The target is a DUF4325 domain-containing protein from Bacteria, possibly one domain of it: MSYTIDLELYRTKGAKIFTGRDRGREVRIACKIDSVAEQYDKIDIIIPSDLFSINPSFFEELFINVVKKYKEDKFYEKFNFMNKGEYPYEKPLKEAIKRILRENTALD
The binder is a nanobody, numbered like the target sequentially along the chain shown, and its starting sequence was: QVQLVETGGGLVQPGGSLRLSCTASGFSSSSVFMTWYRQAPGKQRELVAVINIRDGSANYTDSVRGRFTISRDNTKNMVYLQMNSLKPEDTAVYYCNVPPTDSWGQGTQVTVSS
Nobody measured binding here: the structures and the effects of each change alike are computed, the output of a structure prediction model.

The first mutant carried two substitutions, N59L in CDR2 and D102W in CDR3. In the starting design, N59 hydrogen-bonded to the backbone of target L9 and R11 and rested against L9, while D102 formed a salt bridge with target K32. The pair is likely a severe setback, and the starting design was kept. The model settled on no reliable pose, so the new contacts can't be read. Both substitutions swapped a polar or charged side chain for a greasy one, which probably cost those polar contacts.

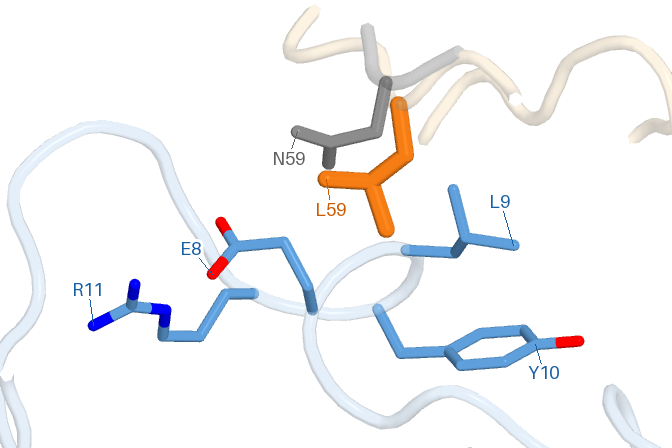
Close-up of N59L, with the old side chain in gray, the new one in orange and target residues E8, L9, Y10 and R11 in blue, the variant laid onto the earlier design's pose. Only one of the repeated predictions is pictured each time, with dashes for its possible hydrogen bonds; a bond that most other predictions lack is treated as absent in the text.

The next mutant changed the same two positions differently, N59R and D102N, so the same contacts to L9, R11 and K32 were at stake. Carrying both, the binder was predicted to be impaired in binding relative to the best design so far, which stayed the start. R59 formed a salt bridge with target E8 and touched L9 and K13, but it also sat near target R11, a like charge. N102 kept only a hydrogen bond to K32. Losing the negative charge opposite a lysine may have contributed, though the two effects can't be separated.

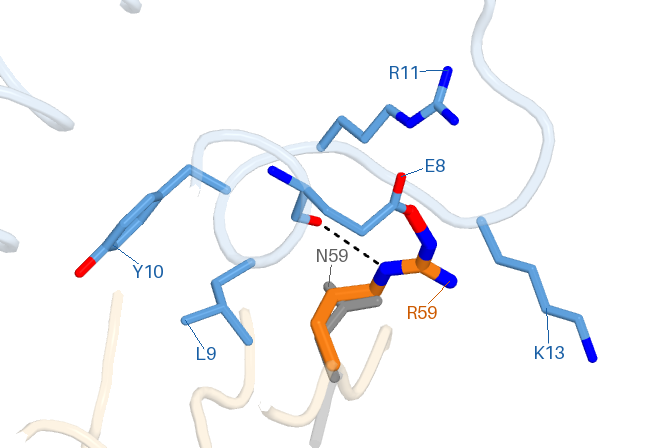
Close-up of N59R, with target residues E8, L9, Y10, R11 and K13.

F33M in CDR1 came together with D102S in CDR3. F33 lay against target Y10, E26, V27 and A30, and D102 again held its salt bridge to K32. Modeling suggested that, upon this double substitution, the binder lost a great deal of affinity for the target, and the start remained the best design so far. No dependable pose emerged. The mutant gave up both an aromatic ring and a negative charge, and either loss could be responsible.

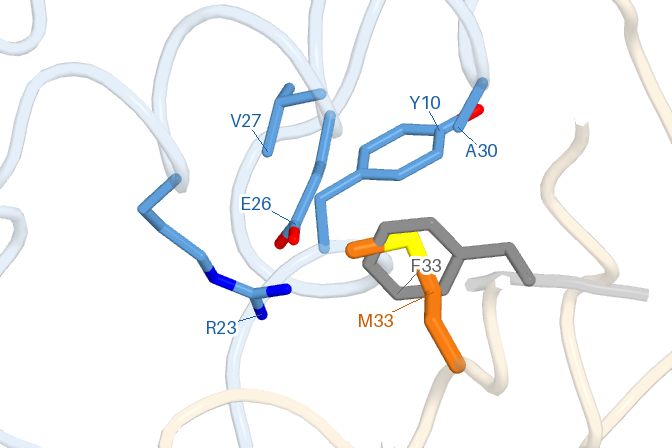
Close-up of F33M, with target residues Y10, R23, E26, V27 and A30.

Then S57D in CDR2 was paired with N97L in CDR3. S57 touched target T12 and hydrogen-bonded to the backbone of K13; N97 hydrogen-bonded to K32. The pair is probably a much worse binder than the best design so far, so the start was kept. The model again gave no trustworthy placement. Leucine can't replace the side-chain hydrogen bond of N97, which may be part of the reason, but the share due to S57D is unknown.

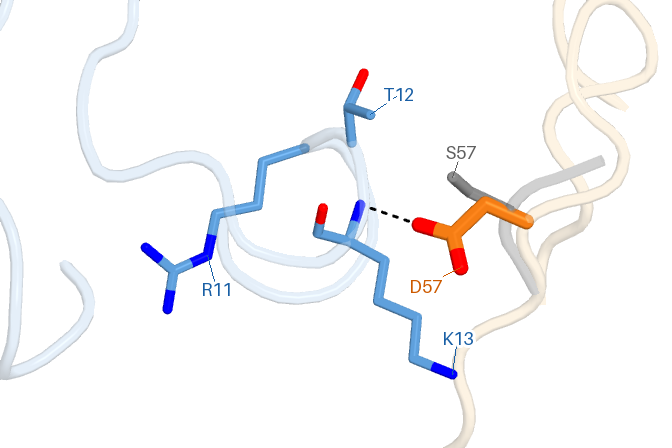
Close-up of S57D, with target residues R11, T12 and K13.

D102Y was tried alone, removing the CDR3 aspartate that paired with target K32. Once it was introduced, the binder became, by prediction, a far weaker binder than the best design so far, and the start carried on. The pose was too uncertain to read. Because nothing else changed, the loss belongs to this substitution, and the likely reason is that a neutral, bulky tyrosine can't replace the acid's charge beside a lysine.

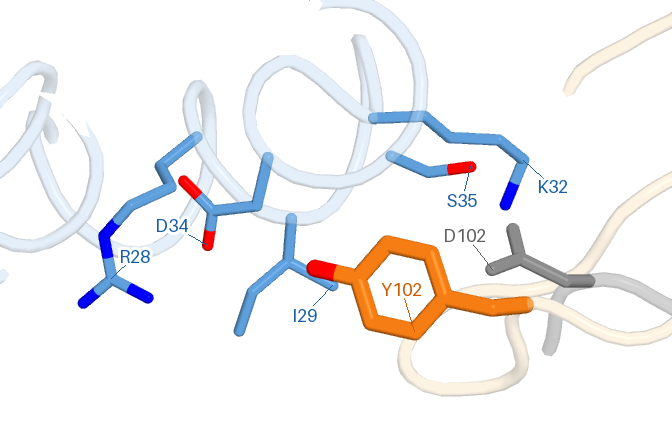
Close-up of D102Y, with target residues R28, I29, K32, D34 and S35.

The following mutant combined P99N and T101V, both in CDR3. P99 had rested against target I29 and A30, and T101 had made a hydrogen bond to K32 through its own backbone. With the pair, predicted binding came out stronger than for the best design so far, and this mutant took its place. The new side chains themselves did little, each only grazing K32. Elsewhere, F33 now reached target R23, Y37 hydrogen-bonded to the backbone of A30, and N97 lay against K32, while the D102 salt bridge was lost. A resettled interface may explain the gain, but the direct contacts of N99 and V101 don't.

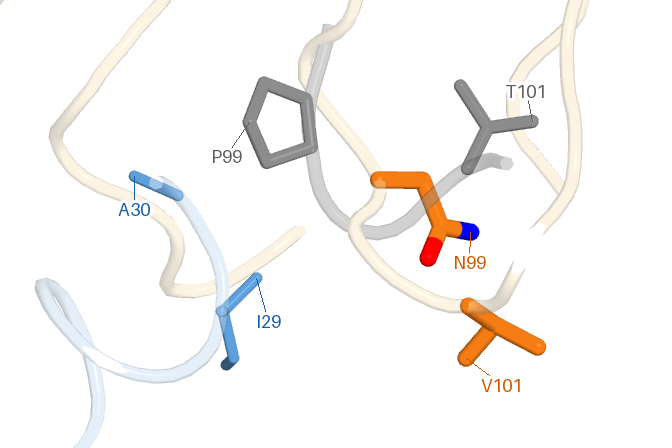
Close-up of P99N and T101V, with target residues I29 and A30.

On that new background came N52I and I53T, neighbors in CDR2. N52 had made only slight contact with target T12 and R23, and I53 had no lasting contact with the target. The pair is likely an improvement, and it became the best design so far. I52 now lay against target Y10, R11 and T12, whereas T53 still touched nothing consistently, and D55 lost a hydrogen bond to T12. The greasy side chain at 52 probably buried more surface than the asparagine had, though the two substitutions weren't tested apart.

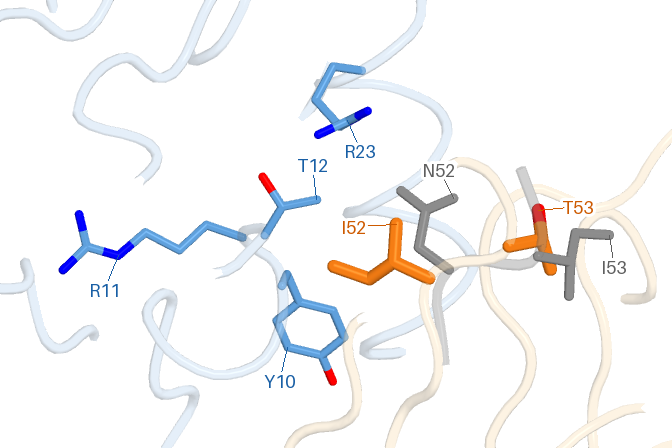
Close-up of N52I and I53T, with target residues Y10, R11, T12 and R23.

P100S in CDR3 was a single substitution at a proline that only brushed target I29. Carrying it, the binder was predicted to be impaired in binding relative to the best design so far, which was retained. S100 made no lasting contact. More tellingly, N99 lost its hydrogen bond to the backbone of target E26 and its contact with I29, and I52 let go of Y10. Proline is more rigid than serine, so the loop may have shifted.

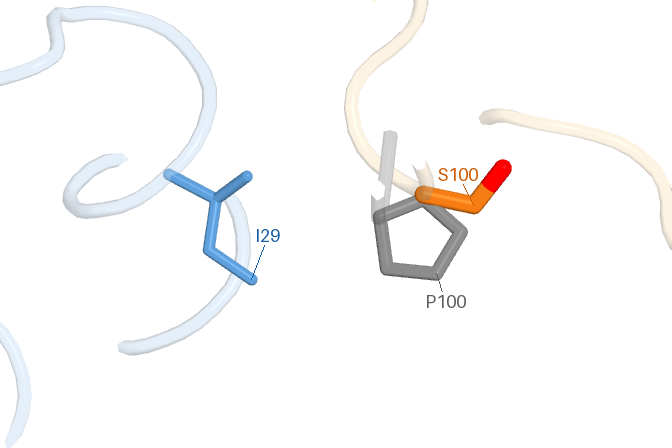
Close-up of P100S, with target residue I29.

F33R in CDR1 and N97S in CDR3 came next. F33 now covered target Y10, R23, E26, V27 and A30, and N97 hydrogen-bonded to K32. Modeling suggested that, upon the two substitutions, the binder lost much of its affinity for the target, so the best design so far stood. No pose could be trusted. An arginine would bring positive charge near target R23 in place of an aromatic ring, a plausible cause, with N97S a possible accomplice.

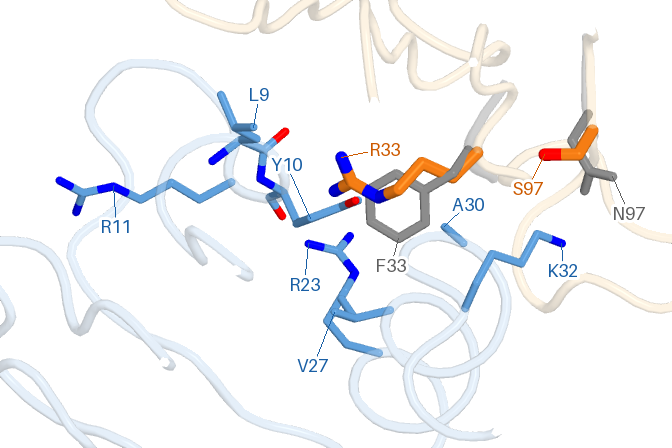
Close-up of F33R and N97S, with target residues L9, Y10, R11, R23, V27, A30 and K32, the variant laid onto the earlier design's pose.

N99L, again in CDR3, replaced an asparagine that by now hydrogen-bonded to the backbone of target E26 and lay against I29 and A30. It is probably a much worse binder than the best design so far, which was kept. L99 still touched E26 and I29, but the hydrogen bond was gone, and I52 lost Y10. Greasy contact alone apparently doesn't repay the lost polar one.

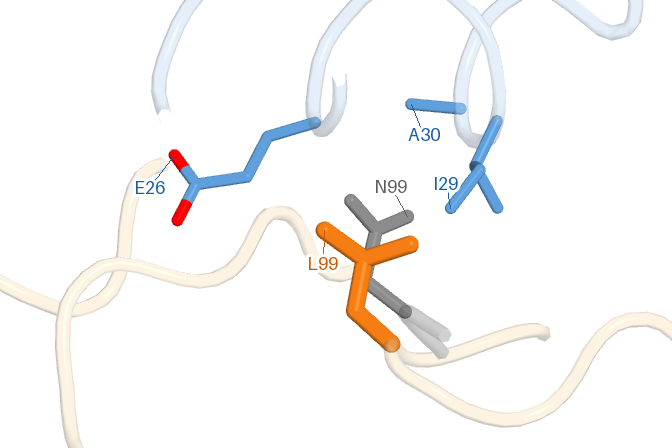
Close-up of N99L, with target residues E26, I29 and A30.

N59D in CDR2 was joined to N99S in CDR3. N59 still bound the backbone of target L9 and R11, and N99 the backbone of E26. Once both were introduced, the binder became, in the model's estimate, a far weaker binder than the best design so far, which was unchanged. The pose was unreliable. Both asparagines had been hydrogen-bonding, and losing either arrangement could be to blame.

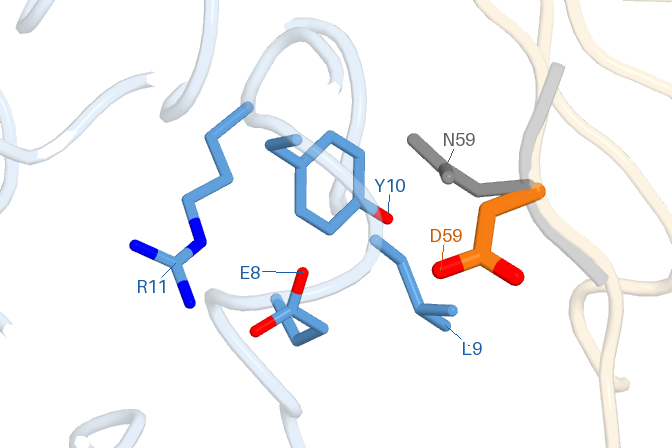
Close-up of N59D, with target residues E8, L9, Y10 and R11, the variant laid onto the earlier design's pose.

P100L returned to the CDR3 proline that only brushed target I29. With it, predicted binding came out far weaker than for the best design so far, which remained in place. No firm pose was found. The slight contact with I29 doesn't explain so large a loss; as with serine, losing proline's rigidity is a possible reason.

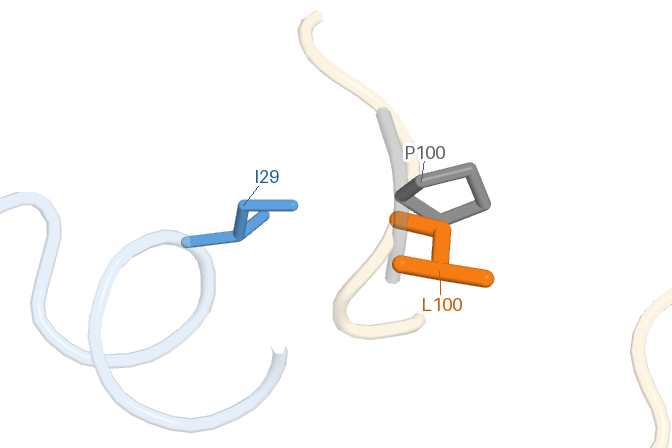
Close-up of P100L, with target residue I29.

S57G in CDR2 and D102E in CDR3 were introduced together. S57 touched target T12 and hydrogen-bonded to the backbone of K13; D102 by this stage made only light contact with K32. The pair is likely a wash, and the best design so far was not replaced. G57 touched nothing consistently and I52 lost Y10 and T12, but D55 gained a hydrogen bond to T12, while E102 stayed lightly against K32. Glutamate keeps the negative charge, which may be why the change at 102 was tolerated.

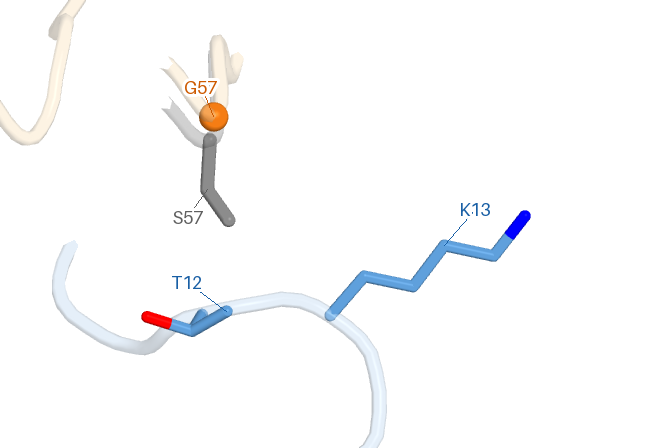
Close-up of S57G, with target residues T12 and K13.

P100F and V101M altered adjacent CDR3 residues. P100 grazed target I29, and V101 made a hydrogen bond to K32 from its backbone. Carrying both, the binder was predicted to be badly impaired in binding relative to the best design so far, which was kept. The model offered no reliable pose. Two larger side chains side by side may not fit, though their effects can't be told apart.

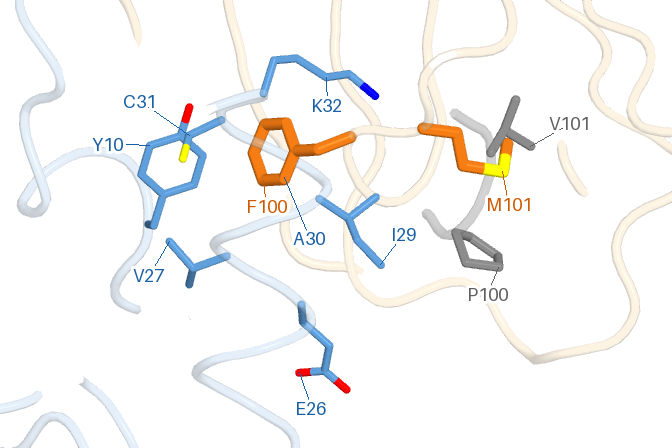
Close-up of P100F and V101M, with target residues Y10, E26, V27, I29, A30, C31 and K32, the variant laid onto the earlier design's pose.

F33Y in CDR1 was paired with V50L in CDR2. F33 covered target Y10, R23, E26, V27 and A30, while V50 rested against Y10. Modeling suggested that, upon these substitutions, the binder lost affinity for the target, and the best design so far held. Y33 gained a hydrogen bond to the backbone of Y10 and L50 added contact with L9, yet F33's contact with R23 and I52's with Y10 disappeared. The contacts gained don't explain the loss; the slightly larger side chains may have disturbed their neighbors.

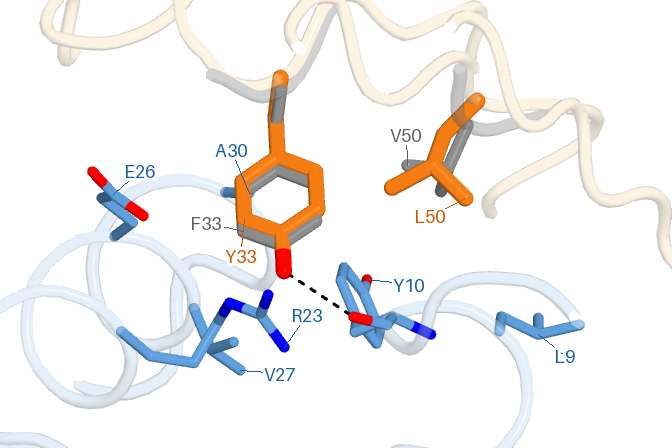
Close-up of F33Y and V50L, with target residues L9, Y10, R23, E26, V27 and A30.

V50Y and I52E both fell in CDR2. V50 lay against target Y10, and I52 against Y10, R11 and T12. The double mutant is probably a much worse binder than the best design so far, which stayed. Its pose was not dependable. Exchanging a greasy isoleucine for a charged glutamate probably sacrificed nonpolar contact, while the bulk of Y50 may also have hurt.

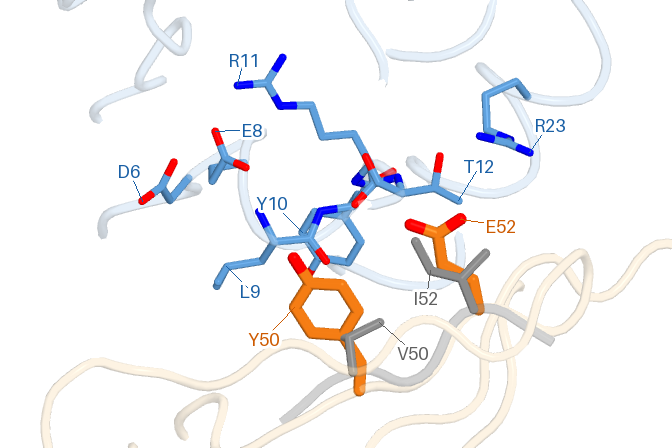
Close-up of I52E and V50Y, with target residues D6, E8, L9, Y10, R11, T12 and R23, the variant laid onto the earlier design's pose.

P100W was a single substitution at the same CDR3 proline beside target I29. Once it was introduced, the binder became, by prediction, a far weaker binder than the best design so far, which was retained. No pose was clear enough to interpret. Tryptophan is much larger than proline, and there may be no room for it.

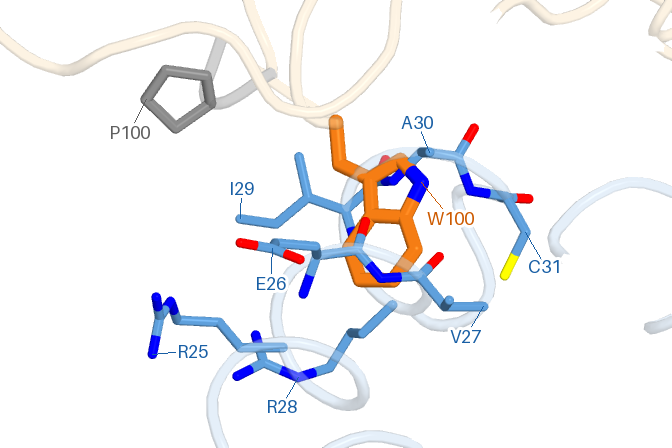
Close-up of P100W, with target residues R25, E26, V27, R28, I29, A30 and C31, the variant laid onto the earlier design's pose.

V32Y in CDR1 replaced a valine that rested against target E26. With it, predicted binding came out stronger than for the best design so far, and the mutant became the new best. Y32 kept E26, added contact with target R23 and hydrogen-bonded to it. N99 also gained a hydrogen bond to E26 and D55 one to T12, though F33 lost R23 and I52 lost Y10. A larger aromatic side chain with a hydroxyl probably suits this charged patch better than a small greasy one.

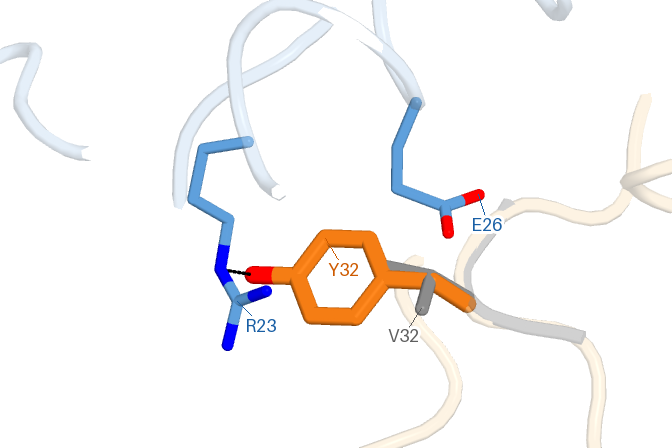
Close-up of V32Y, with target residues R23 and E26.

I52L in CDR2 exchanged one greasy side chain for another of the same size but different shape; I52 now lay against target R11. The substitution is likely a severe setback, and the best design so far was kept. L52 touched both R11 and T12, so its own contacts don't explain the result. The losses lay elsewhere: Y32 no longer reached R23, nor Y37 K32.

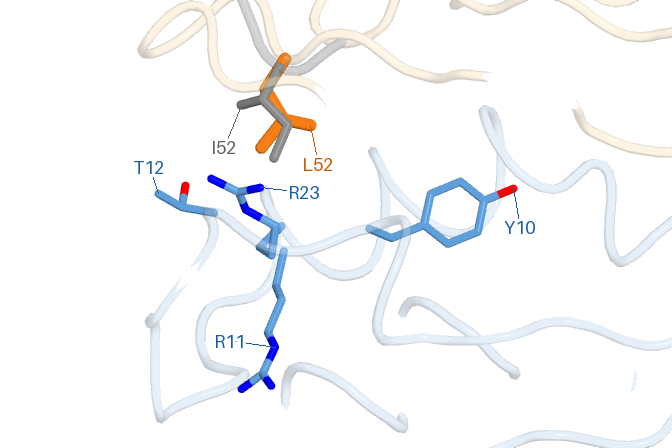
Close-up of I52L, with target residues Y10, R11, T12 and R23.

The overall best was therefore the V32Y mutant, which also carried P99N, T101V, N52I and I53T, and was predicted to bind far better than the start: QVQLVETGGGLVQPGGSLRLSCTASGFSSSSYFMTWYRQAPGKQRELVAVIITRDGSANYTDSVRGRFTISRDNTKNMVYLQMNSLKPEDTAVYYCNVNPVDSWGQGTQVTVSS

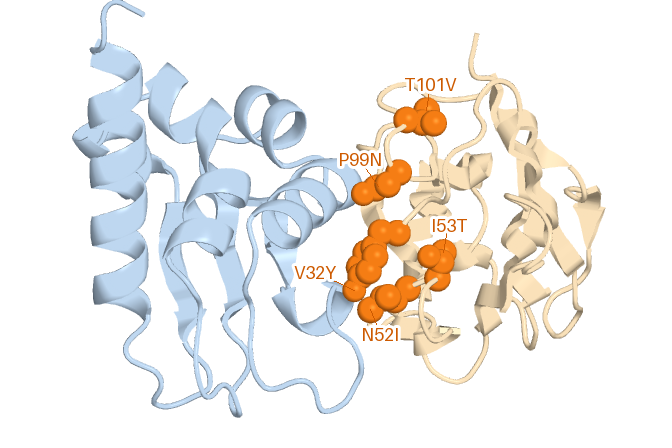
The whole final complex, with the target in pale blue, the binder in pale orange and the side chains that differ from the start as orange spheres.

For this target, the predictions favor a binder that puts aromatic rings in CDR1 and well-placed polar groups around them. Position 32 wants a tyrosine to meet R23 and E26, the clearest gain because it was tested alone. Position 33 seems to want phenylalanine against Y10, E26, V27 and A30: methionine, arginine and tyrosine all accompanied losses, though always with a second substitution. In CDR2, isoleucine at 52 is favored, and even leucine was costly. N59 is best left to bind the backbone of L9 and R11, and V50 left small against Y10, again with the doubt that comes from paired changes.

In CDR3, N99 should keep its hydrogen bonds to E26, since leucine there was costly by itself. P100 should stay proline: serine, leucine and tryptophan each hurt alone, despite its slight contact with the target. N97 is best kept for its hydrogen bond to K32, although its replacements were never isolated. An acid is the safer choice at 102, near K32; tyrosine alone was harmful in the starting design, while glutamate was tolerated alongside S57G. What to avoid is extra positive charge near R11 and R23, bulk at 100, and greasy side chains where an asparagine is hydrogen-bonding.